The feature that stands out at this site is a histidine in a loop of the target, with a greasy helix face on one side and charged residues on the other. The target is a bacterial thioesterase domain-containing protein, from a family of enzymes that cleave thioester bonds. The binder is an antibody Fv, one heavy and one light variable domain. Every structure here was modelled, and every verdict on binding is a prediction drawn from that modelled interface; nothing was measured.

Target sequence: MNANEMGKGTLLEVLGIEITEIGHGRVVATMPVDHRTHQPFGLLHGGASVALAETVASLGAYALVDQDTESVAGLEINANHVRPVRSGTVTATGTVLHRGRTTMVWDIRIVDDQQRLVCVSRCTIAIIKKS

Starting design, heavy chain then light chain: VH: QVQLQQSGPGLVKPSGTLSLTCAVSGASGSVSGILSWVRQSPGRGLEWIGGIIIKLGINYSPSLKSRVTMSVDQPKNQFSLHLTSVTAADTAVYYCARFTSSGEYWGQGTLVTVSS VL: DIQLTQSPSSLSVSVGDRVTITCRASQAIDNVLAWYQQKPGKAPKLLLYAASLLLSGVPSRFSGSGSGTDFTLTISSLQPEDFATYYCQHQYKTYFFGGGTKVEIK

Predicted structure:
Amino acid sequence: MNANEMGKGTLLEVLGIEITEIGHGRVVATMPVDHRTHQPFGLLHGGASVALAETVASLGAYALVDQDTESVAGLEINANHVRPVRSGTVTATGTVLHRGRTTMVWDIRIVDDQQRLVCVSRCTIAIIKKS
Amino acid sequence: QVQLQQSGPGLVKPSGTLSLTCAVSGASGSVSGILSWVRQSPGRGLEWIGGIIIKLGINYSPSLKSRVTMSVDQPKNQFSLHLTSVTAADTAVYYCARFTSSGEYWGQGTLVTVSS
Amino acid sequence: DIQLTQSPSSLSVSVGDRVTITCRASQAIDNVLAWYQQKPGKAPKLLLYAASLLLSGVPSRFSGSGSGTDFTLTISSLQPEDFATYYCQHQYKTYFFGGGTKVEIK
């Protein structure tokens, strides 16, 4: 089983999000820019970019916790959308910036096919004890 | 206290298959976190072989991925390494490990020698 | 492939000294760098990851810094149990280790 198999029947599938790397404090994922992710004027929807960023941060945080005793949940996300995209694919790279006792902070950068910056995001992830 | 206990043969013939198993035990000792295998030899130092995150997937060292398979047996709290077509270059001490940001645990190490 | 170069290869130091070990990547690797400590006959011990995030239970005298290509592990006041070999490792697409830095008693 892999992260892309877990995405079937979820928002990840609806938006075409694919996880391409998961490591120690780093996650990379792609998302198409097409009818699934377009806003009404045919540009990449800023909300779709935020969904991609939150996915990256949440999976990265999940990989870093003790899944037996801890779970993770998005607490806050913010984003600045700095370049319109009409077609192709965007790539998100998330890296962990801080780990506290109950939270993590992730940095997410989204680029287009030419490696130009499309979105800058920060996501706070809550660390929740299971029992 | 989580403990990782390695098992598997320490001698493998050339072109054979190296097979090791790591059993996880203790109060919070299920197979979770990032489960990995690392090897070390005098001439090569430390080399990461691969890692597993339950439900997220398996990642292998690019230099070994054509010959390596890792798997998890969740009911037994075990994870395993298989390395095929071994040569003398695969002689090393093999370690299993479990990493989380709150703790890390290592197996005791297994010297595997590839020899006729 | 992204190469990691550690320097120095060895250090002779005394208890109480401030120790600085560097790791340089041949290409930028964001902050995706880990530091390990290893004593003879023992498994490696992960000290920190993401360049600067200490694992639980690692003494606060250990710290890491850097991003991109240049990374540093610092031991602010060396203790007797800190004599060991230290390795950096990146996890940016590949998972190569540096060659190690042996920290020895003077």

Residues are numbered sequentially along each chain, not by an antibody scheme. The histidine is the target's His24. In the starting design, heavy Ile34, heavy Phe99 and light Gln91 all met it. Heavy Leu56 covered the greasy patch formed by the target's Ala3, Met6, Ile22 and Tyr62, while light Asp30 formed a salt bridge with the target's Arg26. Each trial below was built on the template, meaning the best design so far.

Trial 1 swapped heavy glycine 33 to tyrosine. This glycine sits in the first heavy loop, where its backbone hydrogen-bonded to the target's Gln67. Predicted binding was weaker, so the starting design stayed the template. The tyrosine could not be placed with confidence, so its contacts can't be read. A likely reason is size: glycine has no side chain, and a large ring needs room.

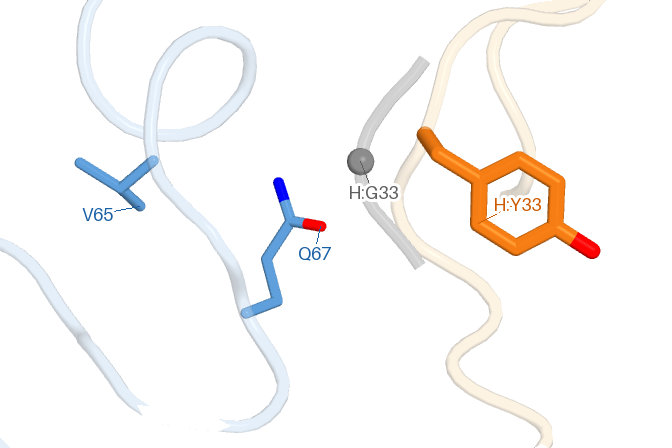
Heavy glycine 33 to tyrosine, near the target's Val65 and Gln67, with the old side chain in gray, the new one in orange and the target's residues in blue. Dashes in these pictures mark polar contacts in a single prediction; some don't hold up in repeat predictions, and the text doesn't count them.

Trial 2 swapped light valine 32 to threonine, in the first light loop, where the valine lay against the target's Arg26. The swap was predicted to improve binding by a large margin, and it became the new template. The threonine still rested on Arg26. Nearby, light Lys93 now touched the target's Glu21 and light Tyr95 touched His24, though heavy Ser32 lost its hydrogen bond to Asp68, heavy Lys55 its contact with Met6 and light Gln91 its hydrogen bond to His24. Threonine is about valine's size but polar, which may suit a charged neighbor better.

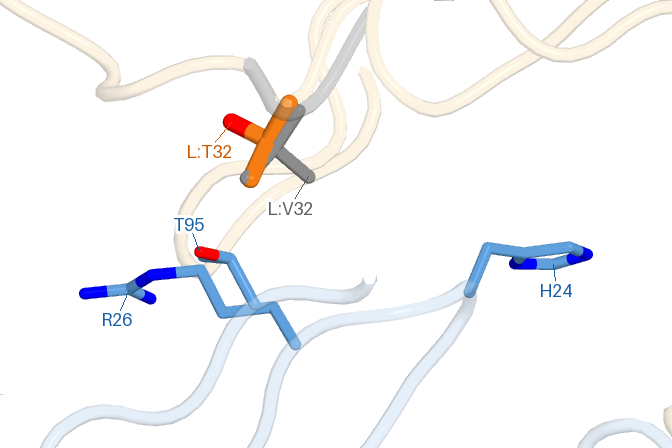
Light valine 32 to threonine, beside the target's His24, Arg26 and Thr95.

Trial 3 made two swaps: heavy glycine 33 to histidine, and light aspartate 30 to tyrosine. The glycine still offered its backbone bond to Gln67, and the aspartate held its salt bridge with Arg26. Predicted affinity was far lower, and the template did not change. Neither new side chain settled into a reliable position. Tyrosine has no negative charge to pair with Arg26, which may account for part of the loss, but the two swaps can't be separated.

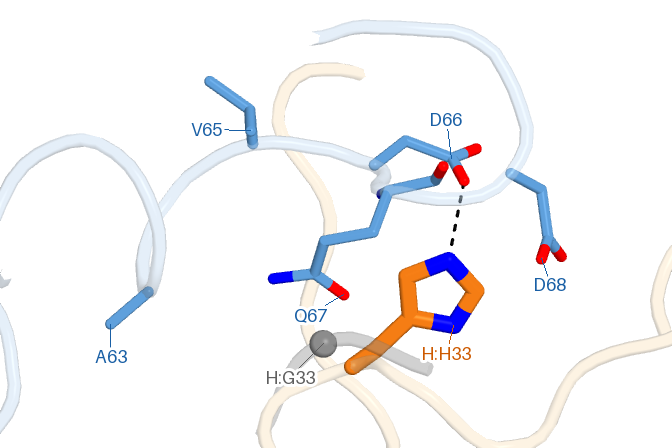
Heavy glycine 33 to histidine, near the target's Ala63, Val65, Asp66, Gln67 and Asp68.

Trial 4 paired heavy isoleucine 54 to tyrosine with light tyrosine 92 to glycine. The isoleucine, in the second heavy loop, only grazed the target's Tyr62; the light tyrosine, in the third light loop, rested on Arg26. The predicted effect was positive, and both swaps were carried forward. Heavy Tyr54 now reached Gln67, and heavy Ser32 regained its hydrogen bond to Asp68, while light Gly92 kept only slight contact with Glu21 and Arg26. The longer tyrosine may simply reach more of the target, though the pair was never split.

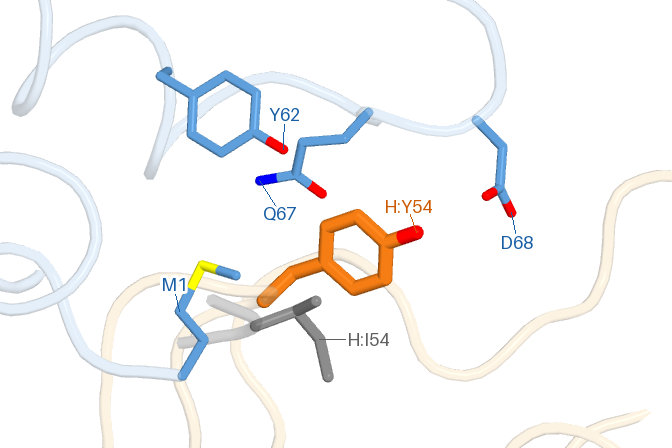
Heavy isoleucine 54 to tyrosine, near the target's Met1, Tyr62, Gln67 and Asp68.

Trial 5 swapped light threonine 32 back to valine, again at the position lying against Arg26. Predicted binding was weaker, and threonine stayed in the template. The valine touched the same arginine, so the listed contacts don't explain the drop. The result does agree with the earlier trial here, and the same inference holds: a polar group may suit this spot.

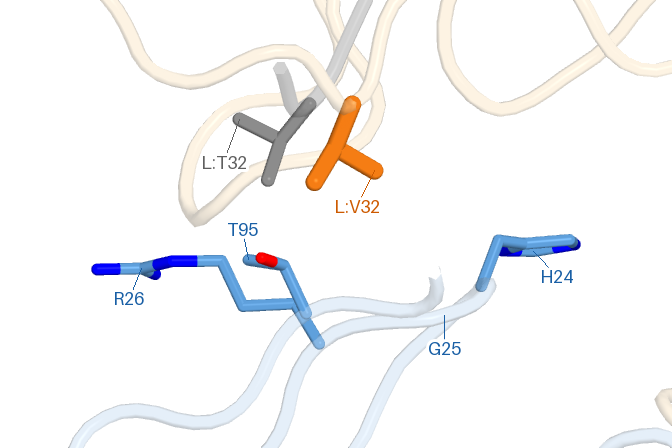
Light threonine 32 to valine, beside the target's His24, Gly25, Arg26 and Thr95.

Trial 6 combined heavy arginine 98 to asparagine with light threonine 94 to tyrosine. The arginine, in the third heavy loop, made a salt bridge with the target's Asp66; the threonine had no steady contact. The pair was predicted to improve binding, and the template took on both. Neither new residue held a steady contact of its own. Instead, heavy Ser101 gained a backbone hydrogen bond to Asp66 and another bond to Glu70, and the backbone of light Ile29 bonded to Arg26. Heavy Ser32, Asn59 and Thr100 each lost a contact. Perhaps removing the bulky arginine freed Asp66 for Ser101, but the credit can't be divided.

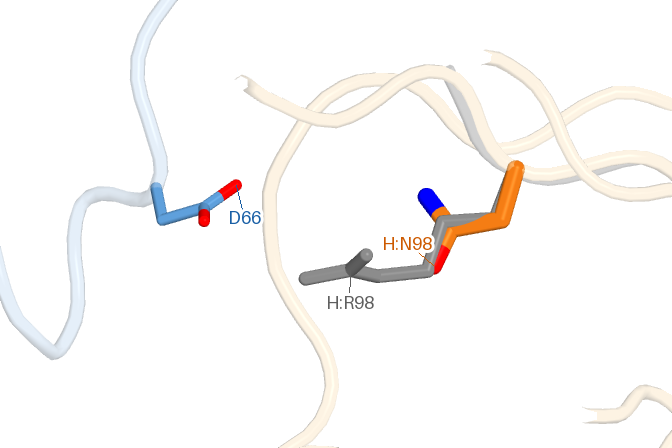
Heavy arginine 98 to asparagine, near the target's Asp66.

Trial 7 took heavy glycine 57 to asparagine and light glutamine 91 to isoleucine. The glycine's backbone bonded to the backbone of the target's Met1; the glutamine did the same with His24 and also lay against it. Predicted affinity fell sharply, leaving the template as it was. Light Ile91 still touched Gly23 and His24 but lost the backbone bond, and heavy Asn57 only brushed Met1 and Ile22. Heavy Ser101 also lost its bonds to Asp66 and Arg99. Isoleucine's bulk may sit poorly where glutamine had lain, though either swap could be to blame.

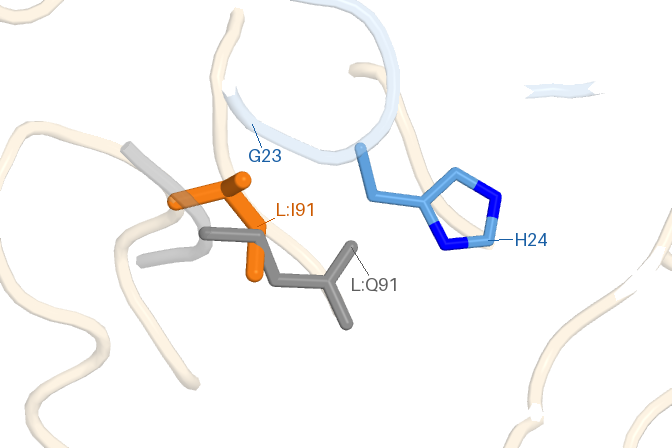
Light glutamine 91 to isoleucine, against the target's Gly23 and His24.

Trial 8 changed heavy serine 32 to threonine and heavy phenylalanine 99 to aspartate. The serine only skimmed Asp66, Gln67 and Asp68, while the phenylalanine covered His24 and Leu64. Predicted binding was weaker, and the template held. There were gains: Thr32 hydrogen-bonded to Asp66, and Asp99 to His24. But the contact with Leu64 was gone, as were heavy Ser101's bonds to Asp66 and Arg99. A small charged side chain can't replace a greasy ring against leucine, a probable part of the cost.

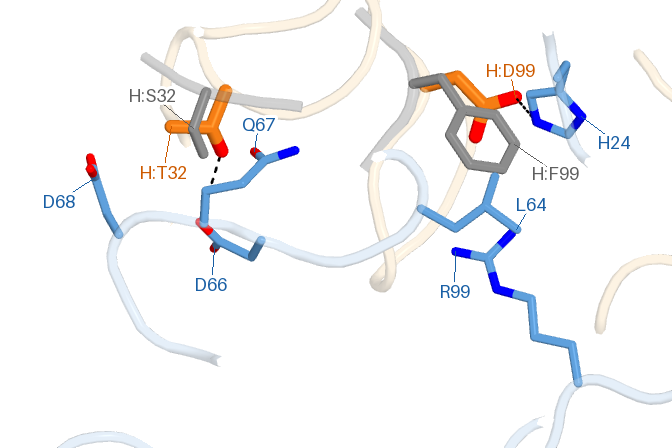
Heavy serine 32 to threonine and heavy phenylalanine 99 to aspartate, near the target's His24, Leu64, Asp66, Gln67, Asp68 and Arg99.

Trial 9 put lysine at heavy leucine 56 and aspartate at heavy glycine 57. The leucine's backbone bonded to that of Ala3 while its side chain filled the patch of Met6, Ile22, Tyr62 and Ala63; the glycine held its backbone bond to Met1. The pair was predicted to impair binding badly, so neither was kept. Lys56 moved over to Met1 and Asp57 to Asn2, and both backbone bonds disappeared. A charged lysine is a poor match for a greasy patch, which probably contributed.

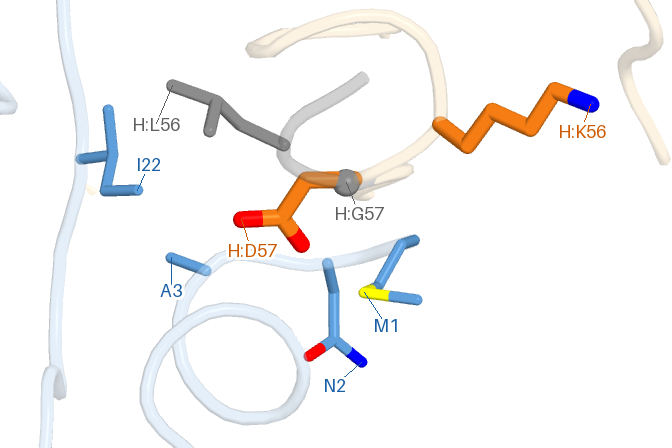
Heavy leucine 56 to lysine and heavy glycine 57 to aspartate, near the target's Met1, Asn2, Ala3 and Ile22, with the old binder laid onto the new pose.

Trial 10 joined heavy glycine 33 to leucine with heavy phenylalanine 99 to tyrosine. Once more the glycine supplied its backbone bond to Gln67, and the phenylalanine met His24 and Leu64. Predicted binding was much weaker, and the template stood. Leu33 found no steady contact. Tyr99 stayed on His24 but let go of Leu64, perhaps because its added hydroxyl is less at home beside a greasy residue.

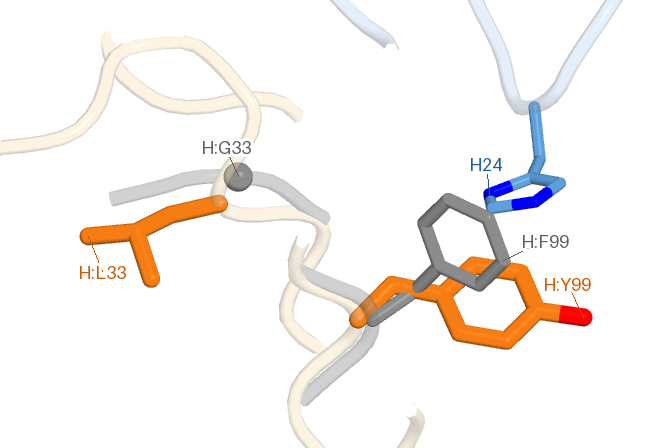
Heavy glycine 33 to leucine and heavy phenylalanine 99 to tyrosine, near the target's His24, with the old binder laid onto the new pose.

Trial 11 tested heavy isoleucine 34 to tyrosine together with heavy glutamate 104 to arginine. The isoleucine rested on His24, and the glutamate barely reached it. The predicted effect was negative, with no change to the template. Tyr34 still touched His24, but Phe99 lost both His24 and Leu64. The larger tyrosine may have crowded its neighbor, though the arginine could equally be responsible.

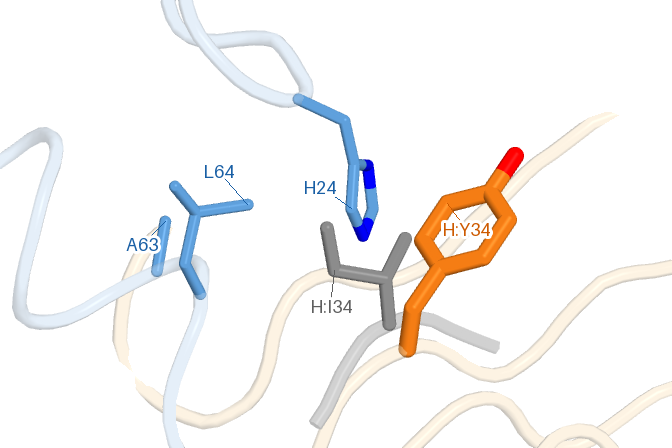
Heavy isoleucine 34 to tyrosine, near the target's His24, Ala63 and Leu64.

Trial 12 exchanged heavy phenylalanine 99 for glutamine and light asparagine 31 for leucine. The phenylalanine covered His24 and Leu64; the asparagine touched Thr95, and its side chain hydrogen-bonded to the backbone of Val96. Predicted affinity was far lower, and the template remained. Neither replacement had a dependable position. Leucine's side chain cannot form the hydrogen bond that asparagine made, one plausible source of the loss.

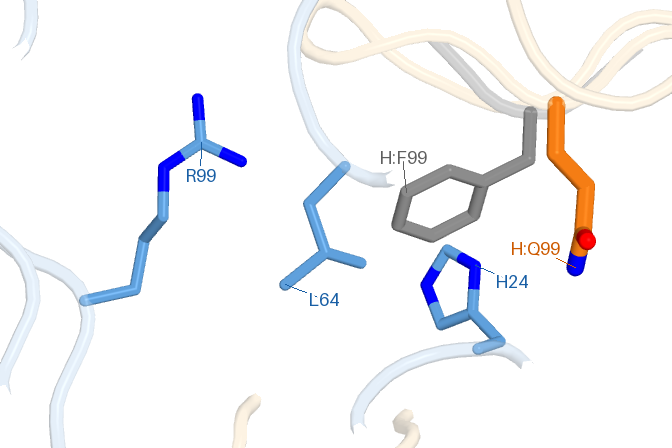
Heavy phenylalanine 99 to glutamine, near the target's His24, Leu64 and Arg99.

Trial 13 swapped heavy glycine 57 to serine and light leucine 53 to isoleucine. The glycine had its backbone bond to Met1, and the leucine lay along Val96, Leu97 and His98. Predicted binding was essentially unchanged, so the template was kept. Ile53 held all three contacts and added Arg99, while Ser57 only grazed Met1 and Ile22. Leucine and isoleucine are alike in size and greasiness, which may be why little shifted.

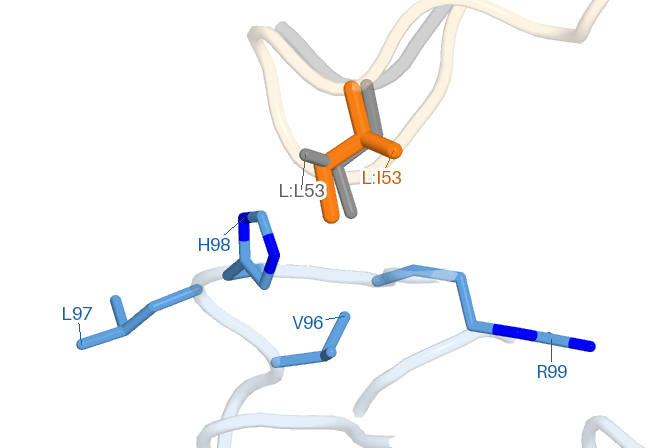
Light leucine 53 to isoleucine, along the target's Val96, Leu97, His98 and Arg99.

Trial 14 brought heavy phenylalanine 99 to isoleucine and light leucine 53 to phenylalanine, starting from the same contacts at His24 and Leu64, and along Val96 to His98. The combination was predicted to impair binding severely, and the template was untouched. Light Phe53 kept its contacts and added Arg99, but heavy Ile99 lost Leu64, and Ser101 lost its bonds to Asp66 and Arg99. Isoleucine is greasy yet smaller than phenylalanine, so it may not span both target residues.

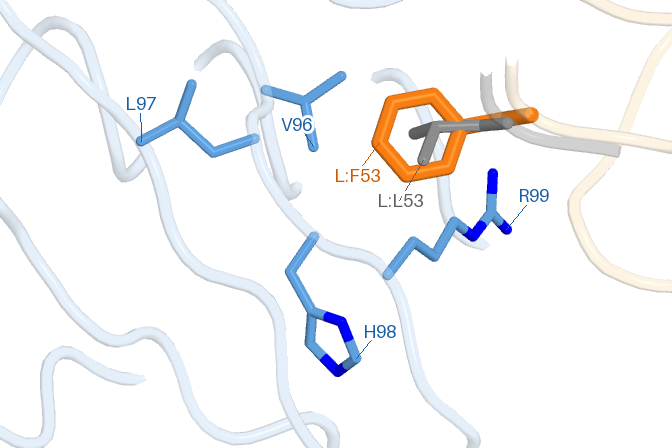
Light leucine 53 to phenylalanine, along the target's Val96, Leu97, His98 and Arg99.

Trial 15 swapped heavy glutamate 104 to proline, at the edge of the third heavy loop, where the glutamate only just met His24. Predicted binding was weaker, and glutamate stayed. The proline made no steady contact, and Phe99 lost both His24 and Leu64, although light Gln91 gained a hydrogen bond to His24. Proline stiffens the backbone, so it may have disturbed the loop that positions Phe99.

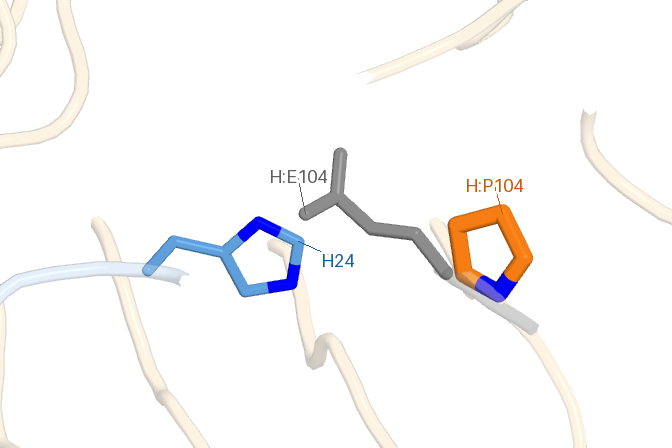
Heavy glutamate 104 to proline, near the target's His24.

The best design overall was therefore the template set in trial 6. It carries light Thr32, Gly92 and Tyr94 and heavy Tyr54 and Asn98, and its predicted binding is far stronger than the starting design's.

Final design, heavy chain then light chain: VH: QVQLQQSGPGLVKPSGTLSLTCAVSGASGSVSGILSWVRQSPGRGLEWIGGIIYKLGINYSPSLKSRVTMSVDQPKNQFSLHLTSVTAADTAVYYCANFTSSGEYWGQGTLVTVSS VL: DIQLTQSPSSLSVSVGDRVTITCRASQAIDNTLAWYQQKPGKAPKLLLYAASLLLSGVPSRFSGSGSGTDFTLTISSLQPEDFATYYCQHQGKYYFFGGGTKVEIK

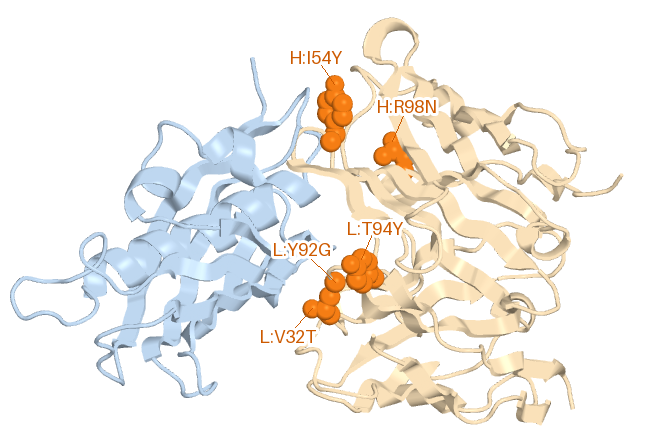
The whole final complex, with the target in pale blue, the binder in pale orange and the side chains that differ from the start as orange spheres.

What do the predictions favor against this target? At heavy 99, a large, greasy aromatic ring over His24 and Leu64: aspartate, tyrosine, glutamine and isoleucine all came out worse, though always beside a second swap. At heavy 33, glycine: tyrosine alone did worse, and histidine and leucine did so in pairs. At light 32, facing Arg26, small and polar threonine beat valine in both directions, the cleanest lesson here. Heavy Leu56 suits the greasy patch, and lysine there looks unwise. Light Asp30 and Asn31 appear worth keeping for Arg26 and the backbone of Val96, as does light Gln91 beside His24, though each was tested only in a pair. Light 53 wants a greasy side chain; isoleucine seemed tolerable, while phenylalanine remains unclear. Heavy Glu104 touches little, yet replacing it is best avoided. The salt bridge from heavy Arg98 to Asp66 proved dispensable, at least when light Tyr94 arrived with its replacement.